# A helical minibinder on the strands of a WYL domain-containing protein

A phenylalanine on a strand of the target, flanked by a leucine and ringed by charged side chains, marked the site for this 91-residue minibinder. The target was a WYL domain-containing protein, possibly a single domain of it.

Target sequence: MKILAEPIDAIVKFKGKEKPIPYKFRYSDAYGRLQEVRVDRILFCDEIKIAGIRALVYRCQSIVNGVEKLYELKYIVPECRWELYKM

Starting binder: NPEEEEEQEEYERFRRRMYDFLERLREELREKSPREIRRLARLYLEVVEEVFEDKFEYYRRNPRVLRQLRRLQREITREIRRIEREALRRQ

Computed backbone of the complex, before any changes:
């Protein structure tokens, strides 16, 4: 996978104190077009700390335009923001 | 060293999450066809390989954690294959 670290807009469910569950997001592809991706499967969720900043890492799978895509979403906890980190 | 001890604690939490993942995998495979069981097992083996590659880089300066990660990767890989065989046997 290639590191993109693209800021994204995401639709996310917060259920009490549980980890957020991303449902859908939008990113800009190599041609500058907005792509909307439904999160079909969350394969694994991990926690990391980078320079003292807590982040949640979601390894996901989706079918995008008939093609299986593996990707990584990152939630930067103190900033309450999402990145498409690797694809 | 305090940084290395914090990293050991992070590793211990990661180890627990890996075993929680294995339990979820067992549950997920119960209702799957043999074709889906084989496909998902392959997919998760690929994901595990990538997860551990990132962990090796993250902990590159901590030999104690790196040794534990190498052992854990072998354990998790073996368990995924074992879970696959068990699920296929029940079909």
């Amino acid at each position: 996978m290639k590191i993109l670290a693209e800021p994204i807009d995401a639709i996310v469910k917060f259920k009490g104190k549980e980890k957020p569950i991303p449902y859908k997001f939008r990113y800009s592809d190599a041609y500058g077009r907005l792509q909307e991706v439904r999160v079909d499967r969350i394969l694994f969720c991990d926690e990391i700390k980078i320079a003292g900043i807590r982040a949640l890492v979601y390894r996901c799978q989706s079918i995008v335009n008939g093609v299986e895509k593996l990707y990584e979403l990152k939630y930067i906890v103190p900033e309450c923001r999402w990145e498409l980190y690797k694809m | 060293n305090p940084e290395e001890e914090e990293e050991q604690e992070e590793y211990e939490r990661f180890r627990r999450r890996m075993y929680d993942f294995l339990e979820r995998l067992r549950e997920e495979l119960r209702e799957k066809s043999p074709r889906e069981i084989r496909r998902l097992a392959r997919l998760y083996l690929e994901v595990v390989e990538e997860v551990f590659e990132d962990k090796f880089e993250y902990y590159r300066r901590n030999p104690r954690v790196l040794r534990q990660l190498r052992r854990l990767q072998r354990e998790i890989t073996r368990e995924i294959r074992r879970i696959e065989r068990e699920a296929l046997r029940r079909q």

Every structure and change in binding described here came from computation, and none from experiment.

That phenylalanine, target F44, met binder F14, M18 and F21 from helix 1 and V51 from helix 2. Its neighbour, target L43, met binder L43, Y44 and V47. Salt bridges surrounded this patch. Each variant was compared with its parent, the best design up to that point.

## F21G and R39E

F21G with R39E was predicted to be neutral, and neither was kept. Glycine gave up the ring's contact with target F44. Glutamate lost a salt bridge to target E68 but removed a positive charge near target R41. Binder R42 took over the bridge, perhaps offsetting part of the cost.

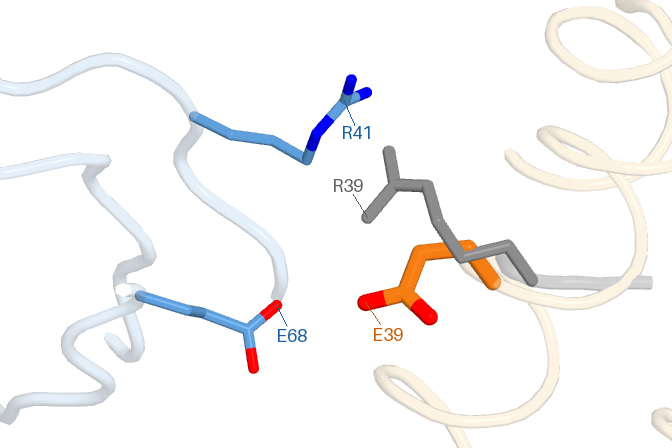
R39E near target R41 and E68, with the old side chain gray, the new one orange and target residues blue. Only one of the repeated predictions is pictured each time, with dashes for its possible hydrogen bonds; the discussion ignores those that don't recur across predictions.

## R24Q

R24Q, in helix 1, brought a large predicted gain. The arginine had only grazed target F44, whereas glutamine hydrogen-bonded to the backbone of target L43. An amide suits the exposed backbone groups of a strand, and this one probably helped seat the helix. The variant became the parent.

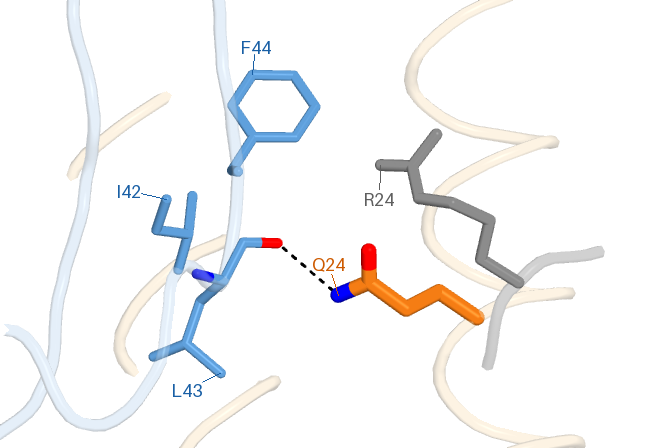
R24Q with target I42, L43 and F44.

## V47E and Y58M

With V47E and Y58M, computed binding went down sharply. Binder V47 had rested on target L43, while Y58 had lain along target K49 and bonded to its backbone. The variant could not be placed reliably and was dropped. A charge in the nonpolar patch was a plausible cause, though losing the tyrosine may also have mattered.

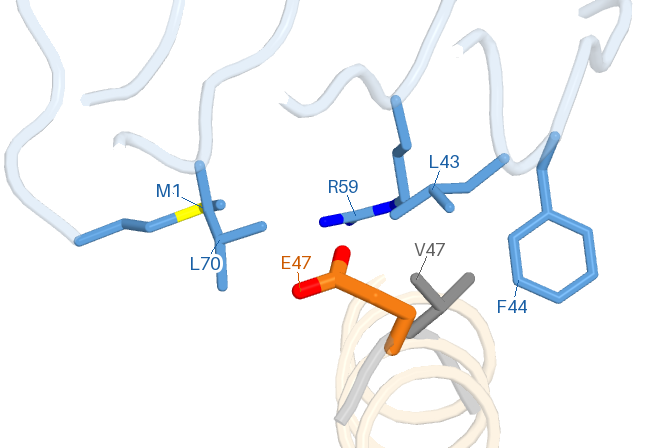
V47E with target M1, L43, F44, R59 and L70.

## F14W and V47D

F14W plus V47D was far less likely to bind, by the model. The original side chains had touched target F44 and L43, respectively, and no dependable arrangement emerged for their replacements. Burying a carboxylate is costly, but the larger ring could have contributed too. The parent stayed.

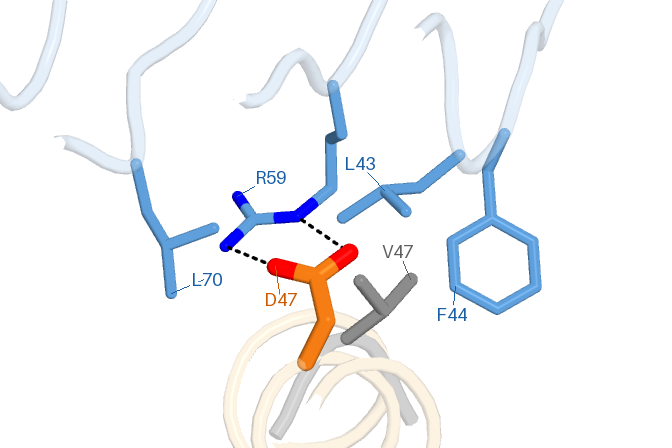
V47D with target L43, F44, R59 and L70.

## E28D and L40H

E28D and L40H left computed binding about level and were not retained. The shorter aspartate still formed the salt bridge to target R41, and histidine skimmed that arginine just as leucine had.

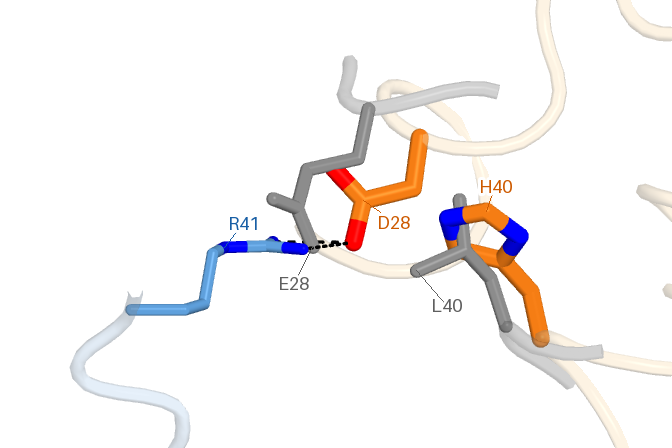
E28D and L40H beside target R41.

## F21M, K32R and V51S

The variant carrying F21M, K32R and V51S was predicted to bind more tightly and became the parent. Methionine kept contact with target F44 but let go of target L43. Serine traded valine's packing against target F44 and R59 for a hydrogen bond to R59, while binder R32 brought a like charge near target R41. Binder Q24 also reached the backbone of target I42. No single substitution could be credited.

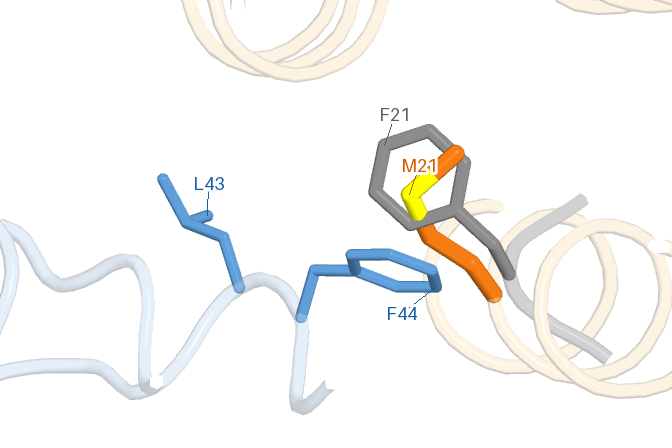
F21M with target L43 and F44.

## V47A and E50G

Combining V47A with E50G gave a large predicted loss, and the pair was discarded. In this parent, valine spanned target L43, F44 and R59; alanine reached only L43. Binder F14 and R17 also lost contact with F44. Glycine exchanged glutamate's contact with target M1 for a backbone hydrogen bond to R59.

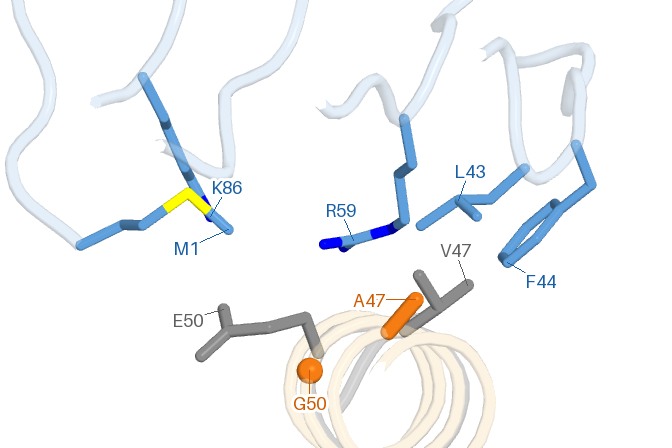
V47A and E50G with target M1, L43, F44, R59 and K86.

## E3Q and E50G

E3Q with E50G made no appreciable predicted difference, so the parent stood. Binder position 3 lay off the interface, and G50 again bonded to target R59 through its backbone. Tolerance of glycine here pointed to V47A as the likely source of the preceding loss.

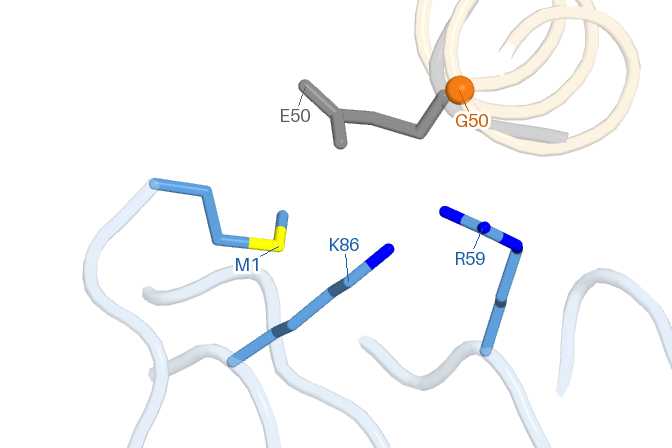
E50G with target M1, R59 and K86.

## L40I and E50G

L40I alongside E50G was predicted to be neutral and was set aside. Isoleucine touched target R41 more lightly than leucine had, and glycine made the same trade of target M1 for R59.

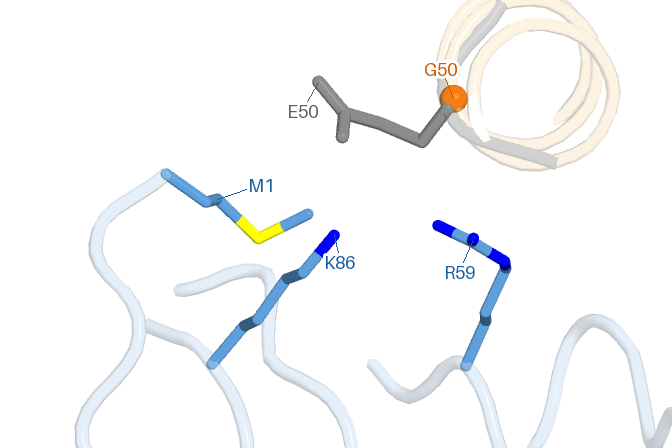
E50G near target M1, R59 and K86.

## F14L, L43V and Y58W

Together, the binder substitutions F14L, L43V and Y58W were predicted to be strongly deleterious. Leucine scarcely reached target F44, where phenylalanine had covered F44 and D46. Valine met target L43 in place of L70. Tryptophan lay against target K49 and I50 but lacked tyrosine's bond to the K49 backbone. Any of these could have hurt, and none was kept.

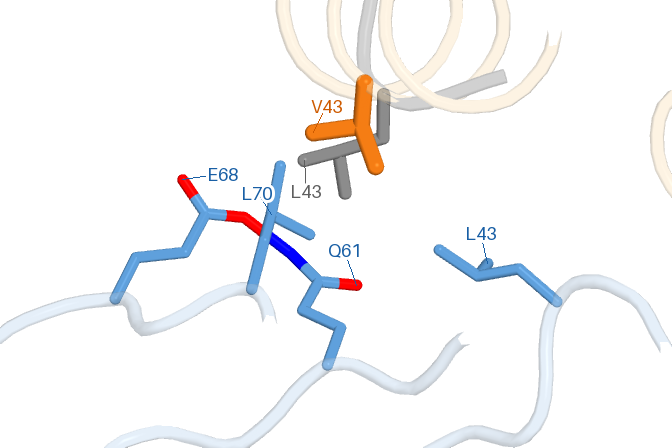
Binder L43V with target L43, Q61, E68 and L70.

## V48A

After V48A, computed binding hardly moved. Neither side chain at this helix 2 position engaged the target steadily, in contrast to binder V47 next door. The parent was retained.

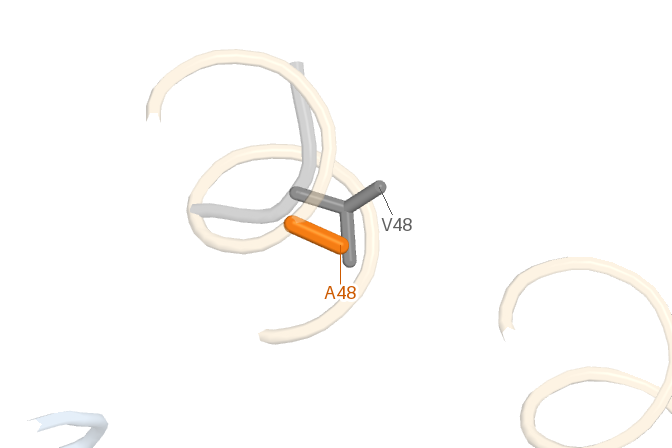
V48A, with no target residue near enough to draw.

## M21S

The M21S variant was predicted to bind more weakly, so methionine stayed. Both residues touched target F44, though serine offers less nonpolar surface. Size alone was an incomplete explanation, because glycine had been tolerated here in the starting design when paired with R39E.

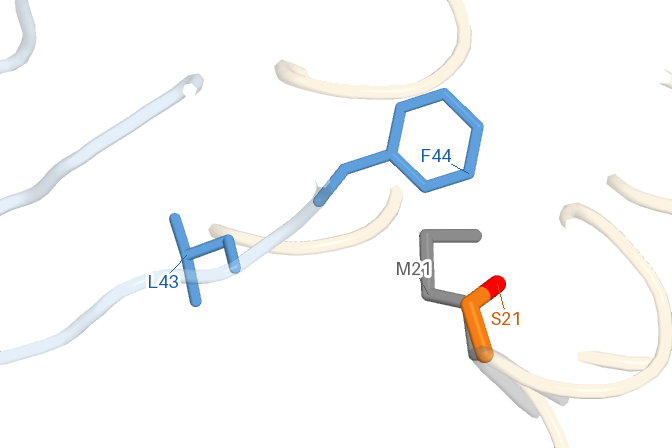
M21S with target L43 and F44.

## F56L and R90A

F56L and R90A produced neither a predicted gain nor a loss and were left behind. These positions, in helices 2 and 3, made no lasting target contact before or after.

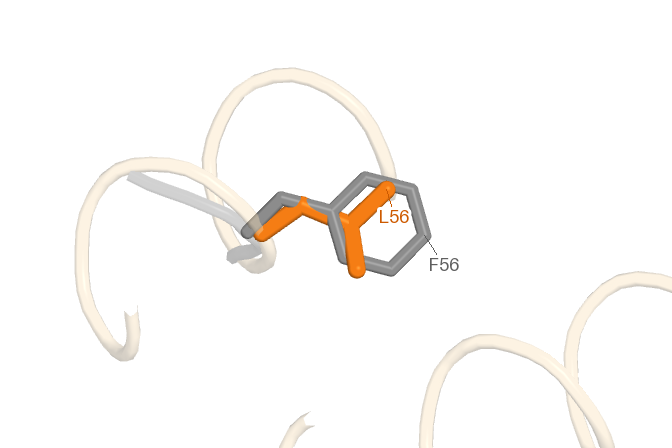
F56L, with no target residue within drawing range.

## Y44M

Y44M alone sent computed binding steeply down and was rejected. Methionine still met target L43, as tyrosine had, but binder Q24 lost its bond to the backbone of target I42. The ring may therefore have supported the geometry that let helix 1 reach the strand.

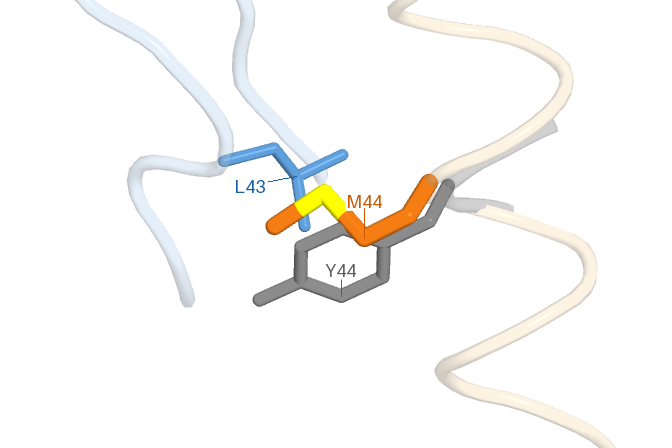
Y44M beside target L43.

## Q24F and L43E

With Q24F and L43E, the binder was much less likely to bind, by the model, and the parent stood. No trustworthy complex emerged. Phenylalanine's side chain could not replace glutamine's hydrogen bond to target I42, and glutamate put a charge where leucine had met target L70. Their effects could not be separated.

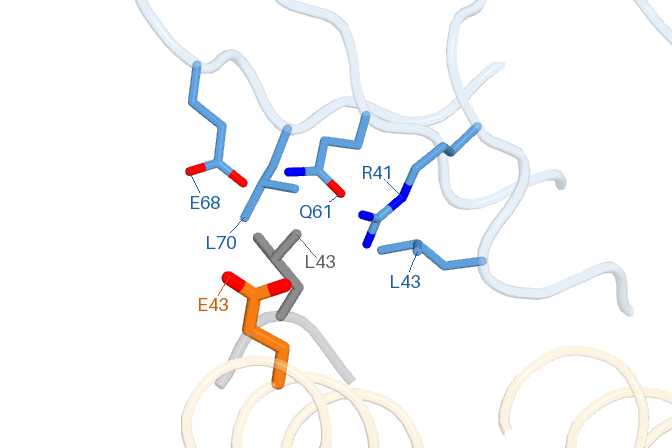
Binder L43E with target R41, L43, Q61, E68 and L70.

## E6F and R32F

E6F with R32F led to a predicted loss and was not adopted. Binder F6 merely brushed target K49, where glutamate had formed a salt bridge. In the loop, F32 removed a like charge near target R41 but made little contact. The missing bridge may have outweighed that relief, although binder E50 also left target M1.

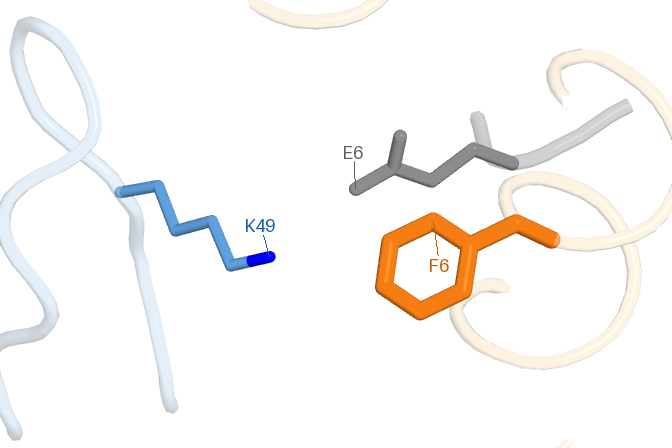
E6F beside target K49.

## E31G, E50G and F56L

The combination of E31G, E50G and F56L was predicted to bind about as well as the parent, which remained. Binder positions 31 and 56 had no steady target partner, and G50 once more offered its backbone to target R59.

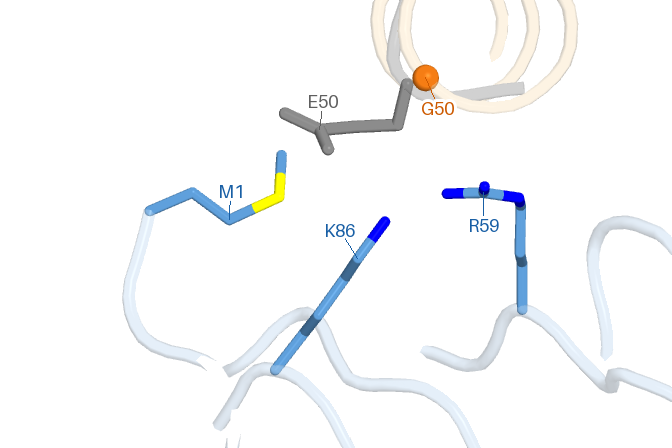
E50G alongside target M1, R59 and K86.

## R13G and L40I

R13G with L40I was predicted to be beneficial, and both were carried forward. Binder position 13 had no stable target contact either way, and isoleucine loosened the contact with target R41. L40I had been neutral alongside E50G, hinting at a role for R13G, but the contacts did not explain the gain.

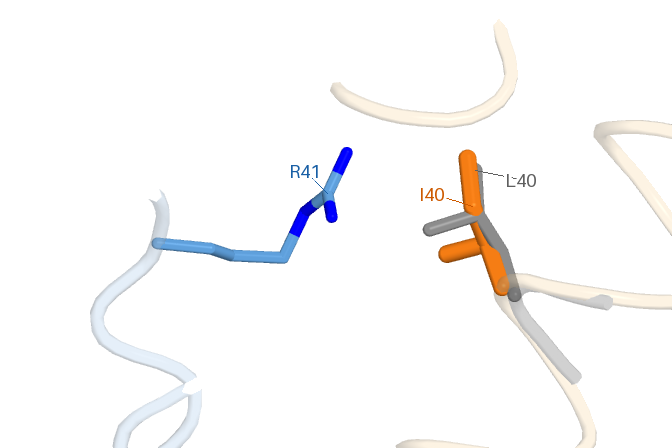
L40I beside target R41.

## E6H and E50T

E6H and E50T lowered computed binding, and neither was kept. Threonine swapped contact with target M1 for a hydrogen bond to R59. Histidine forfeited the salt bridge to target K49, and binder Y58 lost its bond to that lysine's backbone. As with E6F, this suggested a role for the acid without isolating it.

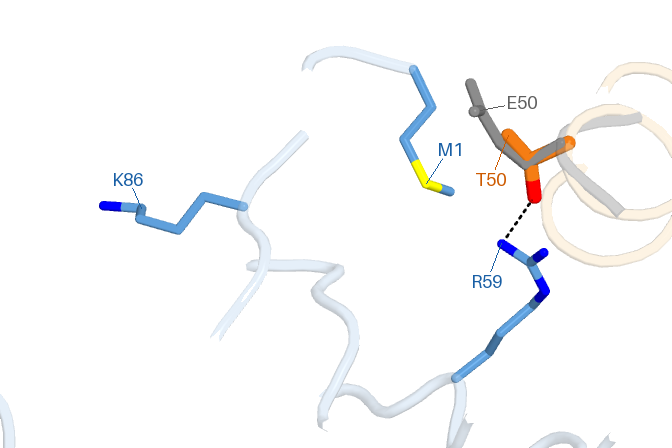
E50T with target M1, R59 and K86.

## R13G, F21M, R24Q, K32R, L40I and V51S together

The best design carried these six substitutions and was predicted to bind far more tightly than the start, with a confidently modelled interface.

Final binder: NPEEEEEQEEYEGFRRRMYDMLEQLREELRERSPREIRRIARLYLEVVEESFEDKFEYYRRNPRVLRQLRRLQREITREIRRIEREALRRQ

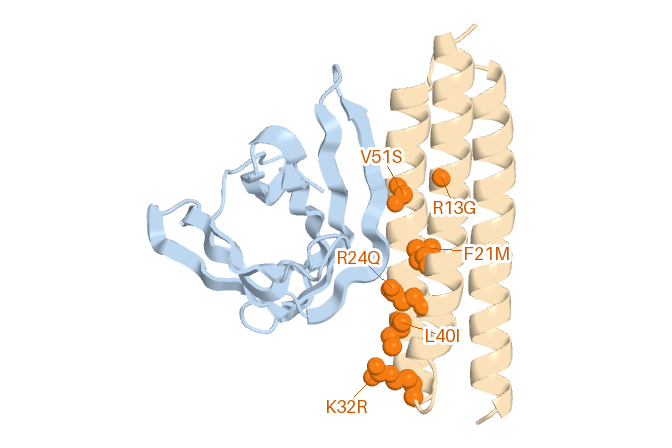
The final complex, with the target pale blue, the binder pale orange and side chains differing from the start as orange spheres.

## What the predictions favored

The predictions favored nonpolar cover over target L43, F44 and L70, supplied by binder F14, M18, M21, L43, Y44 and V47. Valine appeared to suit position 47, since every variant with an acid or alanine there fared much worse. Tyrosine clearly beat methionine at 44, and methionine beat serine at 21. Beside this patch, glutamine at 24, bonding to the target's strand backbone, gave the clearest predicted gain.

Around the rim, the favored design paired binder E6, E28 and D54 with target K49, R41 and R59/K86, and binder R17 and K55 with target D46. Binder S51 and Y58 added hydrogen bonds, although none of these rim residues was tested alone. Binder positions 40, 48 and 56 tolerated the substitutions tried, and 50 accepted glycine. The predictions argued against putting charge in the nonpolar centre, replacing the ring at 44, or giving up the polar links to the target's strand backbone and K49.